Nanobody substitutions against a bacterial plasmid stabilization protein

The target was a bacterial plasmid stabilization system protein, possibly a single domain of it.

Target sequence: MGRKIVASEEFHKEFKELIERYVPKRRMNKLILKYETLIKILVDEGEKAITQPYFEKLKGTGDVELYSLRLEKKNPNIRIIFSFWKNHVVLLSAFLEKEVSDYDKAIDKAKKRSSNLHL

Starting nanobody (VHH, 118 residues): QVQLVESGGGLVQAGGSLRLSCVVSGSNYSPSSAGWYRQAPGKQRELVAAIKYSGSTNYVDSVKGRFTISKDNAKKTVYLQMNSLKPEDTADYFCNLRPLVVPGEQVWGQGTQVTVSS

Structure prediction before any mutation:
């Protein structure tokens, strides 16, 4: 059976603002479809999905196991940080990756949001 | 949570017009798509019109040219303008939203009855 998706209001606002600001209108529907496809893979396969090229387990994240999803590779380079918790896929932060420090900032946000998630 | 509040249904004579409204209330819900469905007695629920995040639209053939779906993002409202109504348009009309962030979880309204008399 598939997993449930959990996302905070902060993630909802953050993801919406990111795609509206950086994704051209002509590519928006295709990007949303790709997002939905990747999320369905996570729902259906859970941690087994991490073997696919769109997903990556992050190193050095401390107490929290965090993963990254590549929504777009270039123009824009959009990533989502997420985790697994019980039978949930937990969406934690979304960002435009231009520099390594963008990743560090997104991980910090994800850790904070994760620490407040006890469903 | 997100709620859908529909209005605008009623009784109208053939050839008339109605405008359905679907107001989205609740948290920071941003739909990836919205649509109107209808269900006549004894029939399956069918898509009537849809509008995507980008603003692109599609319609079932039987309403093309007569119905127009639109949205007002500032008011978080989806509309269905129904012109040149026919008795076969008689049905319960339901607003539906697909969330941007949590795909696969659709939100439905309670429905509004449209009755077109000859």
């Amino acid at each position: 059976m598939g997993r449930k998706i959990v996302a905070s209001e902060e993630f909802h606002k953050e993801f919406k603002e990111l795609i509206e600001r950086y994704v051209p209108k002509r590519r928006m529907n295709k990007l949303i479809l790709k997002y939905e496809t990747l999320i369905k893979i996570l729902v259906d396969e859970g941690e087994k999905a991490i073997t696919q090229p769109y997903f990556e387990k992050l190193k050095g994240t401390g107490d929290v196991e965090l993963y990254s999803l590549r929504l777009e590779k270039k123009n824009p380079n959009i990533r989502i940080i997420f985790s697994f918790w019980k039978n949930h896929v937990v969406l934690l932060s979304a960002f435009l990756e231009k520099e390594v420090s963008d990743y560090d900032k997104a991980i910090d946000k994800a850790k904070k949001r994760s620490s407040n998630l006890h469903l | 949570q997100v709620q859908l509040v529909e209005s605008g249904g009623g009784l109208v004579q053939a050839g008339g017009s109605l405008r359905l409204s679907c107001v989205v209330s609740g948290s920071n819900y941003s739909p990836s798509s919205a649509g109107w469905y209808r269900q006549a007695p004894g029939k399956q629920r069918e898509l009537v019109a849809a509008i995507k995040y980008s603003g692109s639209t599609n319609y079932v053939d039987s309403v093309k040219g007569r119905f127009t779906i639109s949205k007002d993002n500032a008011k978080k409202t989806v509309y269905l303008q129904m012109n040149s109504l026919k008795p076969e348009d008689t049905a319960d009309y339901f607003c539906n939203l697909r969330p941007l962030v949590v795909p696969g979880e659709q939100v439905w309204g309670q429905g509004t009855q449209v009755t077109v008399s000859s």

The site was mostly helical, running from target E9 to I39, with I5 and L91 on strands and A7 in a loop. It mixed nonpolar residues, such as F15, I19, M28 and I32, with polar ones, such as K16, E20 and N29. Both chains are numbered sequentially, without an antibody numbering scheme. All structures and outcomes here came from computer prediction, and none was measured in an assay. Each mutant was compared with the working design, the best one up to that point.

Mutant 1. K52G, in CDR2, made predicted binding much weaker. Binder K52 had packed against target N29, and the mutant could not be placed on the target with confidence. Glycine removes the side chain and frees the backbone, either of which may have unsettled the loop.

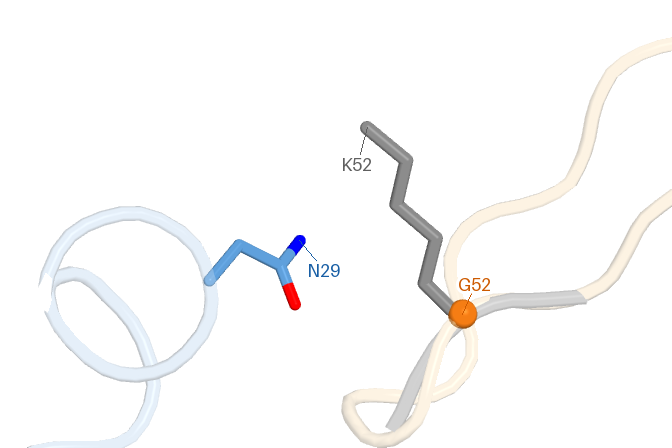
K52G overlaid on the earlier pose near target N29, with the old side chain gray, the new one orange and target residues blue. In every panel, a dashed line is a polar contact in that particular model; the text goes by what most predictions agree on, which may be fewer bonds.

Mutant 2. With N28S in CDR1 and P103I in CDR3, the modelled interaction weakened sharply. Binder N28 had only grazed target E9, H12 and K13, while P103 had packed on I5, Y35, E36 and I39. No reliable pose emerged. Losing proline's rigid ring was a plausible cause, but the substitutions were not separated.

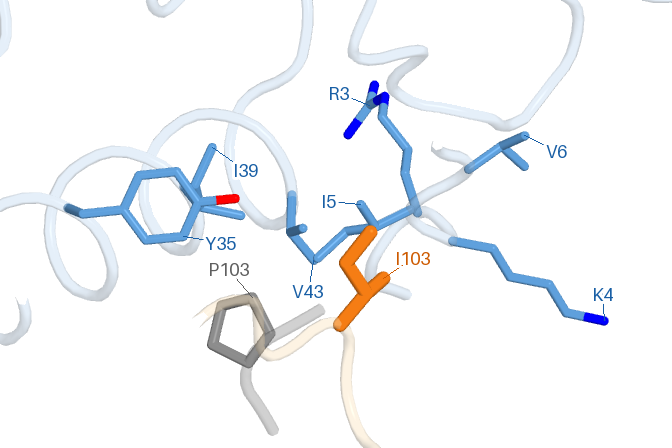
P103I overlaid on the earlier pose, with target I5, Y35 and I39.

Mutant 3. S56H in CDR2 and L100M in CDR3 together gave far weaker predicted binding. Binder S56 had hydrogen-bonded to target N29, and L100 had sat against F15, K16, I19 and I32. The mutant's placement was uncertain. Either a bulky ring replacing the small hydroxyl or a more flexible chain replacing leucine could have been responsible.

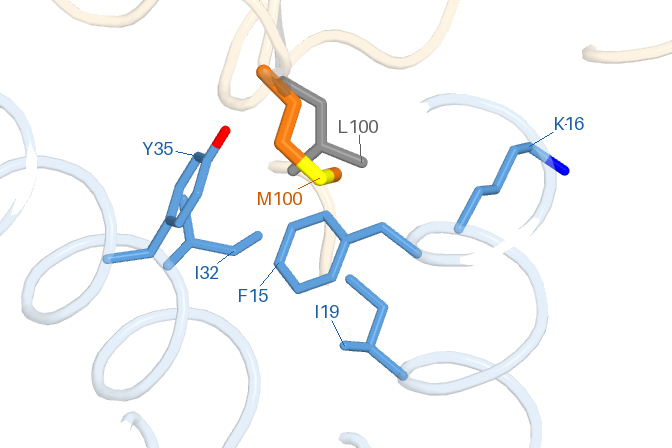
L100M with target F15, K16, I19 and I32.

Mutant 4. Y53L, in CDR2, strengthened the modelled interaction. Tyrosine had packed on target I19, E20, M28 and I32 and hydrogen-bonded to E20. Leucine gave up that bond and the I19 contact, kept the other packing and reached K16. Elsewhere, binder K52 stopped packing on target N29, and binder P103 on target I5. A compact nonpolar side chain seemed to suit this largely greasy patch better than the ring and its hydrogen bond. This became the working design.

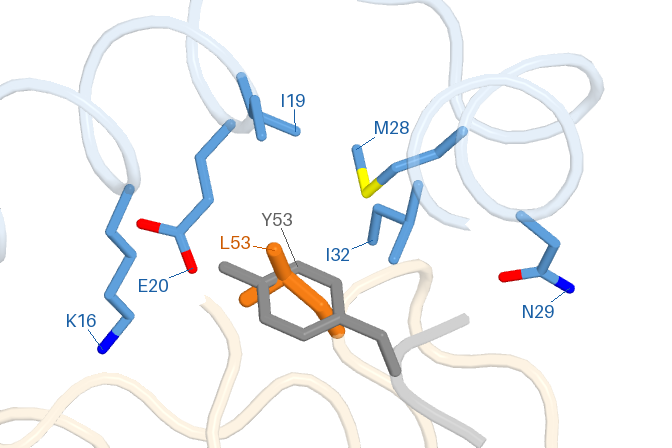
Y53L with target K16, I19, E20, M28 and I32.

Mutant 5. Predicted binding was much weaker when the reversal L53Y was paired with V102L in CDR3. Tyrosine regained target I19 and the E20 hydrogen bond but lost K16, while L102 packed on target I5 as valine had. Binder S32 gained a hydrogen bond to target E36, and binder S54 lost its packing on target M28. The added hydrogen bonds did not translate into a better prediction.

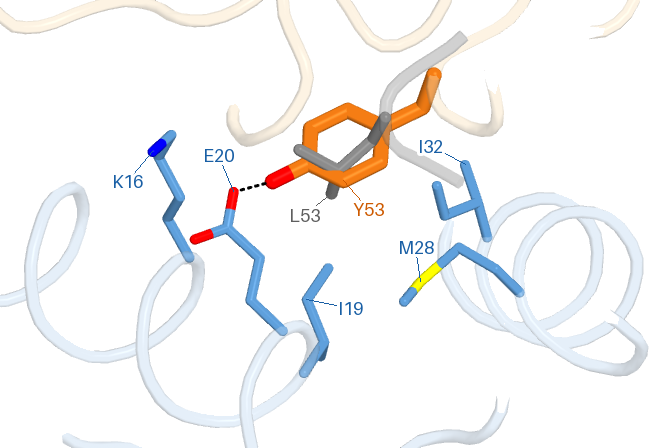
L53Y with target K16, I19, E20, M28 and I32.

Mutant 6. The CDR2 pair K52N and S54F weakened the modelled interaction greatly. Binder K52 had by then only brushed target N29, whereas S54 had hydrogen-bonded to it and packed on M28. No dependable pose was found. Phenylalanine has no hydroxyl and needs far more room, though its effect could not be told apart from that of K52N.

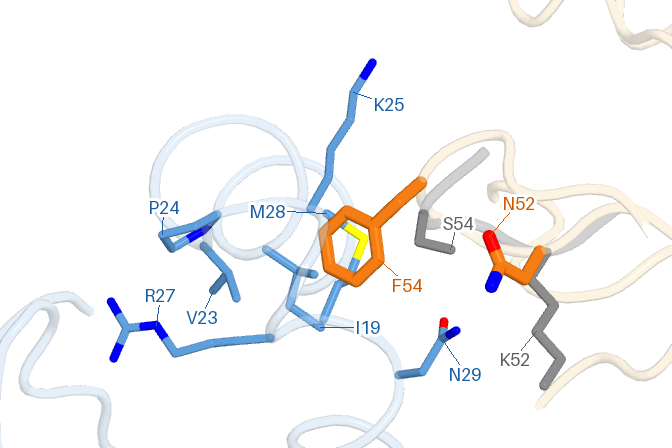
S54F and K52N overlaid on the earlier pose, with target K25, M28 and N29.

Mutant 7. L53I with S56L left predicted binding far weaker. Binder L53 had lain against target K16, E20, M28 and I32, and S56 had hydrogen-bonded to N29. The mutant did not settle convincingly on the target. Isoleucine branches closer to the backbone than leucine, and L56 offered no polar side chain, so either could have mattered.

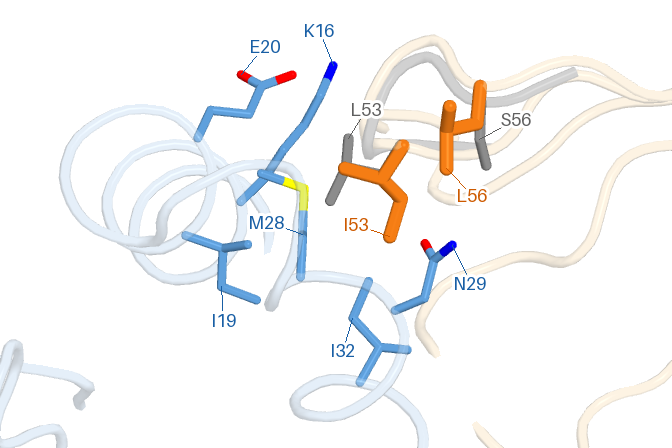
L53I and S56L overlaid on the earlier pose, with target E20, M28, N29 and I32.

Mutant 8. S30I, in CDR1, caused a large drop in predicted binding. Serine had hydrogen-bonded to the backbone of target H12 and packed on K16. The new pose was unreliable, but a branched side chain without a hydroxyl probably fitted poorly so close to the helix.

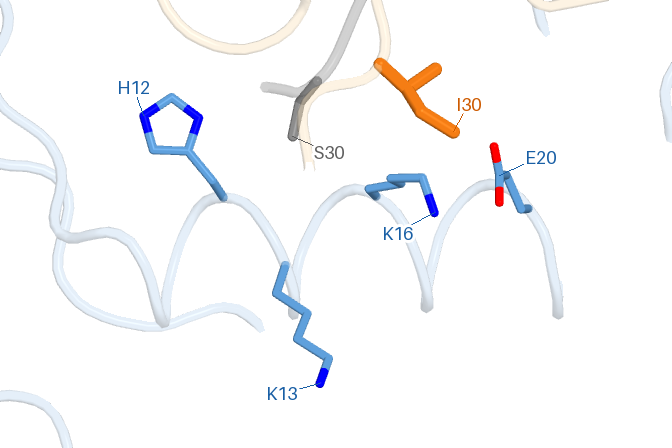
S30I with target H12, K13 and K16.

Mutant 9. The modelled interaction became much weaker with L100R. Leucine had nestled among target F15, I19, I32 and K16, and the mutant had no well-defined pose. Arginine would bring a long, positive side chain into a mostly nonpolar patch beside a lysine, a likely mismatch in both size and charge.

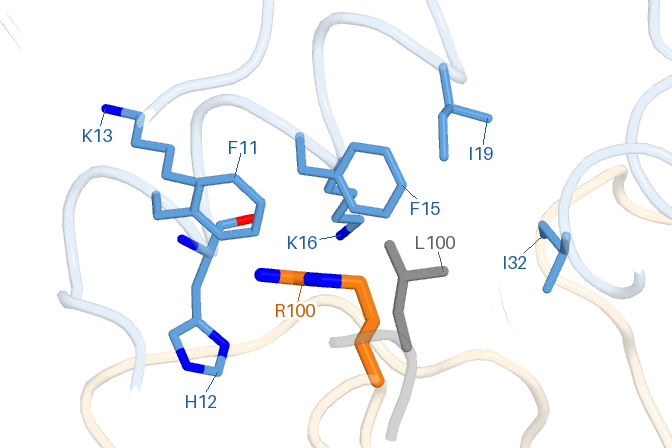
L100R overlaid on the earlier pose, with target F15, K16, I19 and I32.

Mutant 10. V102L alone left predicted binding about the same. Leucine kept valine's packing on target I5 and added H12. Binder N28 gained a hydrogen bond to target E9 and binder P103 regained target I5, while binder L100 lost target I19. The substitution was not kept, but its neutrality pointed to the returning tyrosine as the main liability in mutant 5.

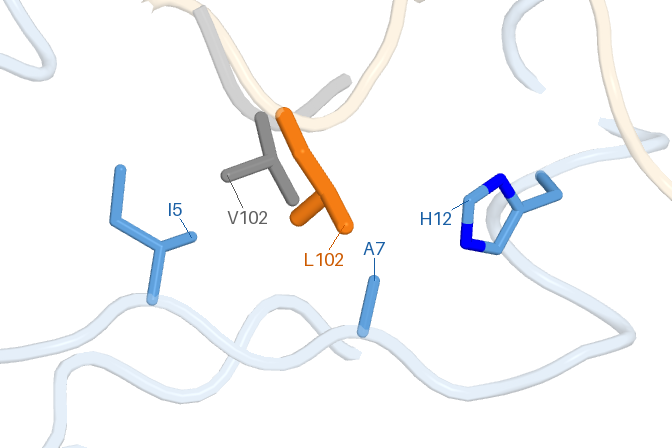
V102L with target I5, A7 and H12.

Mutant 11. V101F, in CDR3, weakened predicted binding markedly. Valine had packed on target F11 and H12, with a backbone hydrogen bond to Y35. No trustworthy pose remained. Since phenylalanine is also nonpolar, size was the likelier problem: its ring may have crowded the target's aromatic residues and displaced the backbone.

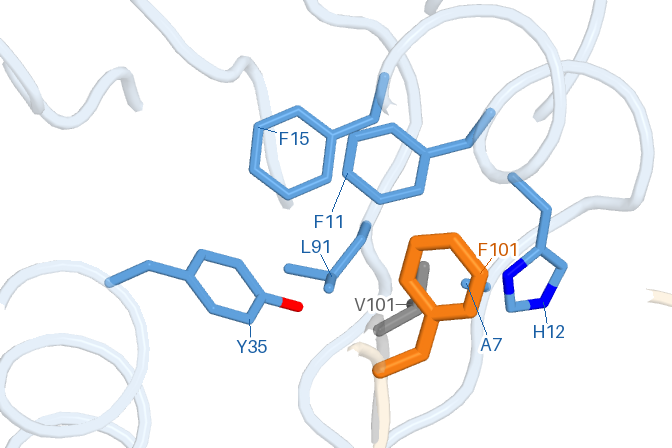
V101F with target F11, H12, F15 and Y35.

Mutant 12. L100Y also made the modelled interaction far weaker. Leucine's packing on target F15, K16, I19 and I32 gave way to an uncertain placement. As tyrosine is uncharged, this suggested that the patch was selective for shape as well as for nonpolar character.

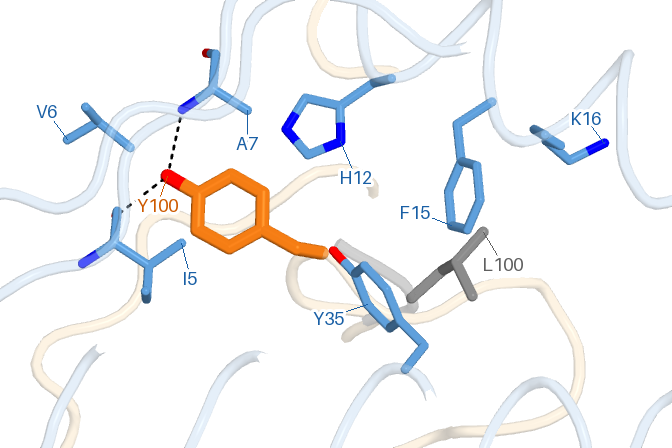
L100Y with target H12, F15, K16 and Y35.

Mutant 13. Combining N28L and L53D gave much weaker predicted binding. In the working design, binder N28 had packed on target E9 and H12, with hydrogen bonds to the E9 backbone and, through its own backbone, to H12. The mutant lacked a credible pose. Leucine removed the amide, and aspartate put a negative charge where L53 had met target E20, M28 and I32. Both were plausible costs.

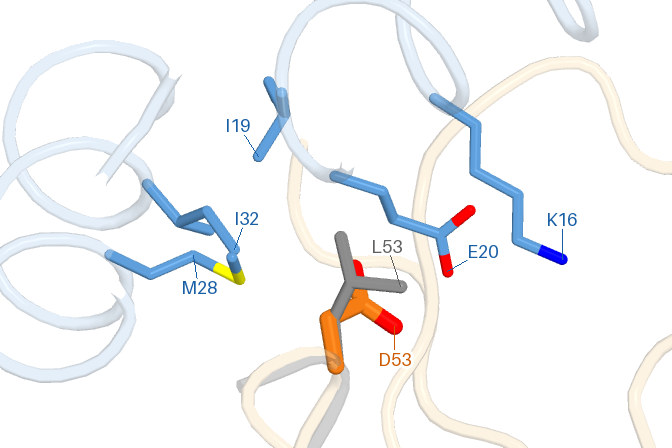
L53D overlaid on the earlier pose, with target K16, E20, M28 and I32.

Mutant 14. With N28Q and L100R, the modelled interaction was again far weaker. The contacts of binder N28 with target E9 and H12, and of L100 with the patch around target F15, could not be followed because the pose was uncertain. L100R alone had already caused a large loss, so little could be learned about glutamine.

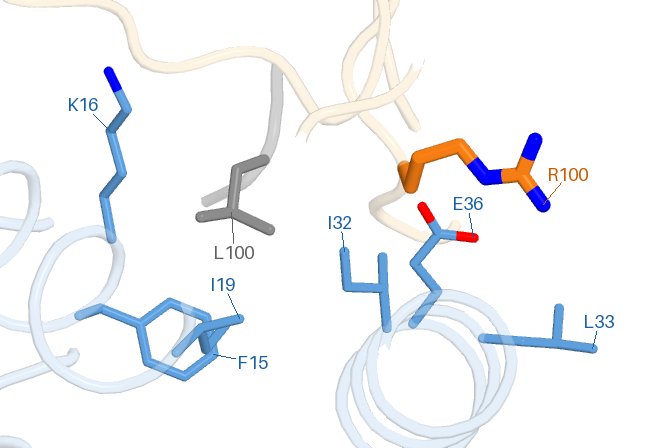
L100R overlaid on the earlier pose, with target F15, K16, I19 and I32.

Mutant 15. K52H in CDR2 with P99N in CDR3 gave stronger predicted binding. Binder H52 skimmed target N29 much as lysine had. P99 had made no steady contact, and N99 only just reached target H12, while binder N28 lost its packing on H12. These contacts did not explain the gain, and neither substitution was tested alone. Both entered the working design.

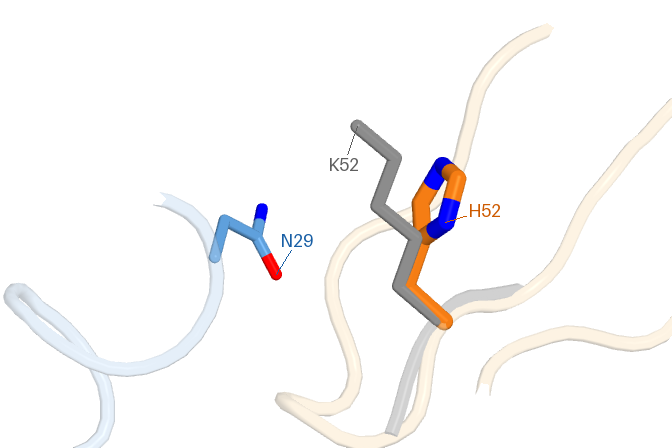
K52H with target N29.

Mutant 16. Predicted binding fell steeply with N28E and Y29D in CDR1. Binder N28 had packed on target E9, while Y29 had no consistent target contact. The mutant could not be positioned reliably. The new acids may have been repelled by E9, or the loop may have needed the tyrosine for its shape.

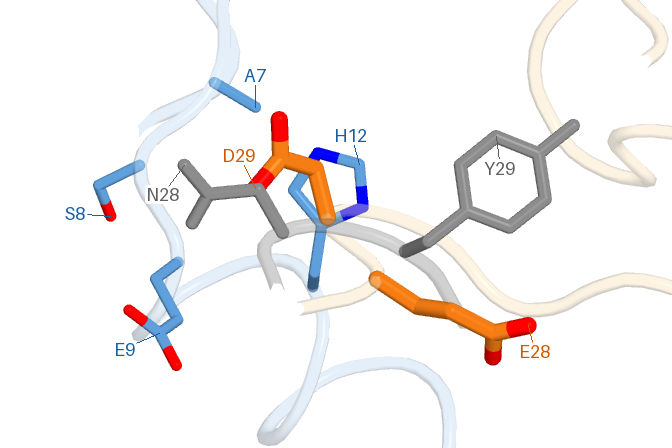
N28E and Y29D overlaid on the earlier pose, with target E9 and H12.

Mutant 17. P103G weakened the modelled interaction severely. Proline had packed on target Y35, E36 and I39, and no convincing pose survived its removal. Glycine probably cost both that packing and the stiffness of CDR3, in keeping with the loss when P103I was part of mutant 2.

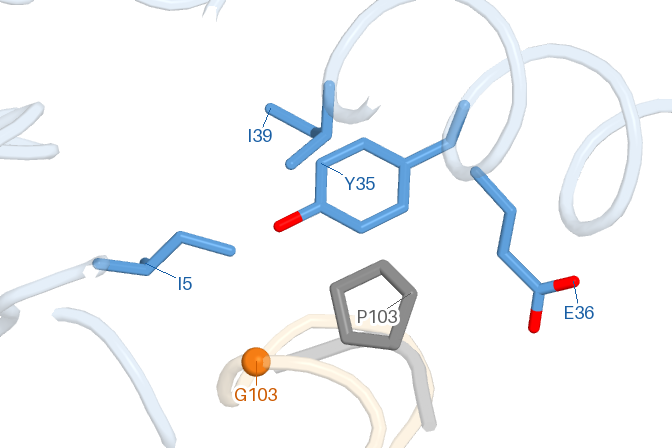
P103G overlaid on the earlier pose, with target I5, Y35, E36 and I39.

The best design was mutant 15, carrying K52H, Y53L and P99N. Its predicted binding was much stronger than that of the starting nanobody, although the modelled interface was only moderately confident.

Final sequence: QVQLVESGGGLVQAGGSLRLSCVVSGSNYSPSSAGWYRQAPGKQRELVAAIHLSGSTNYVDSVKGRFTISKDNAKKTVYLQMNSLKPEDTADYFCNLRNLVVPGEQVWGQGTQVTVSS

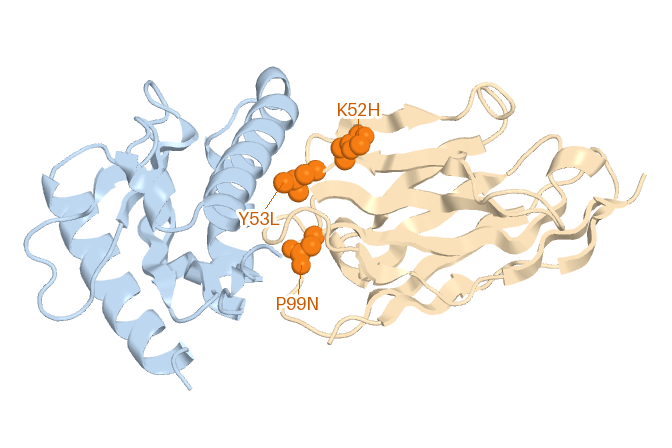
The final complex, with the target pale blue, the binder pale orange and side chains that differ from the start as orange spheres.

For this target, the predictions favored compact nonpolar side chains at the core of the interface. These were binder L53 against target M28 and I32, L100 against F15, I19 and I32, V101 against F11 and H12, and the rigid P103 against Y35 and I39. Binder position 102, on target I5, accepted valine or leucine. Around that core, the favored design kept small polar residues: binder S30 bonded to the backbone of target H12, S54 and S56 bonded to target N29, and N28 lay beside target E9. The evidence for keeping N28, S54 and S56 came only from paired substitutions, as did the support for H52 and N99.

The predictions argued against tyrosine at binder position 53 or 100, arginine at 100, phenylalanine at 101, isoleucine at 30 and glycine at 52 or 103. Less directly, they also disfavored acidic side chains near target E9 or E20 and bulky replacements for the serines facing target N29.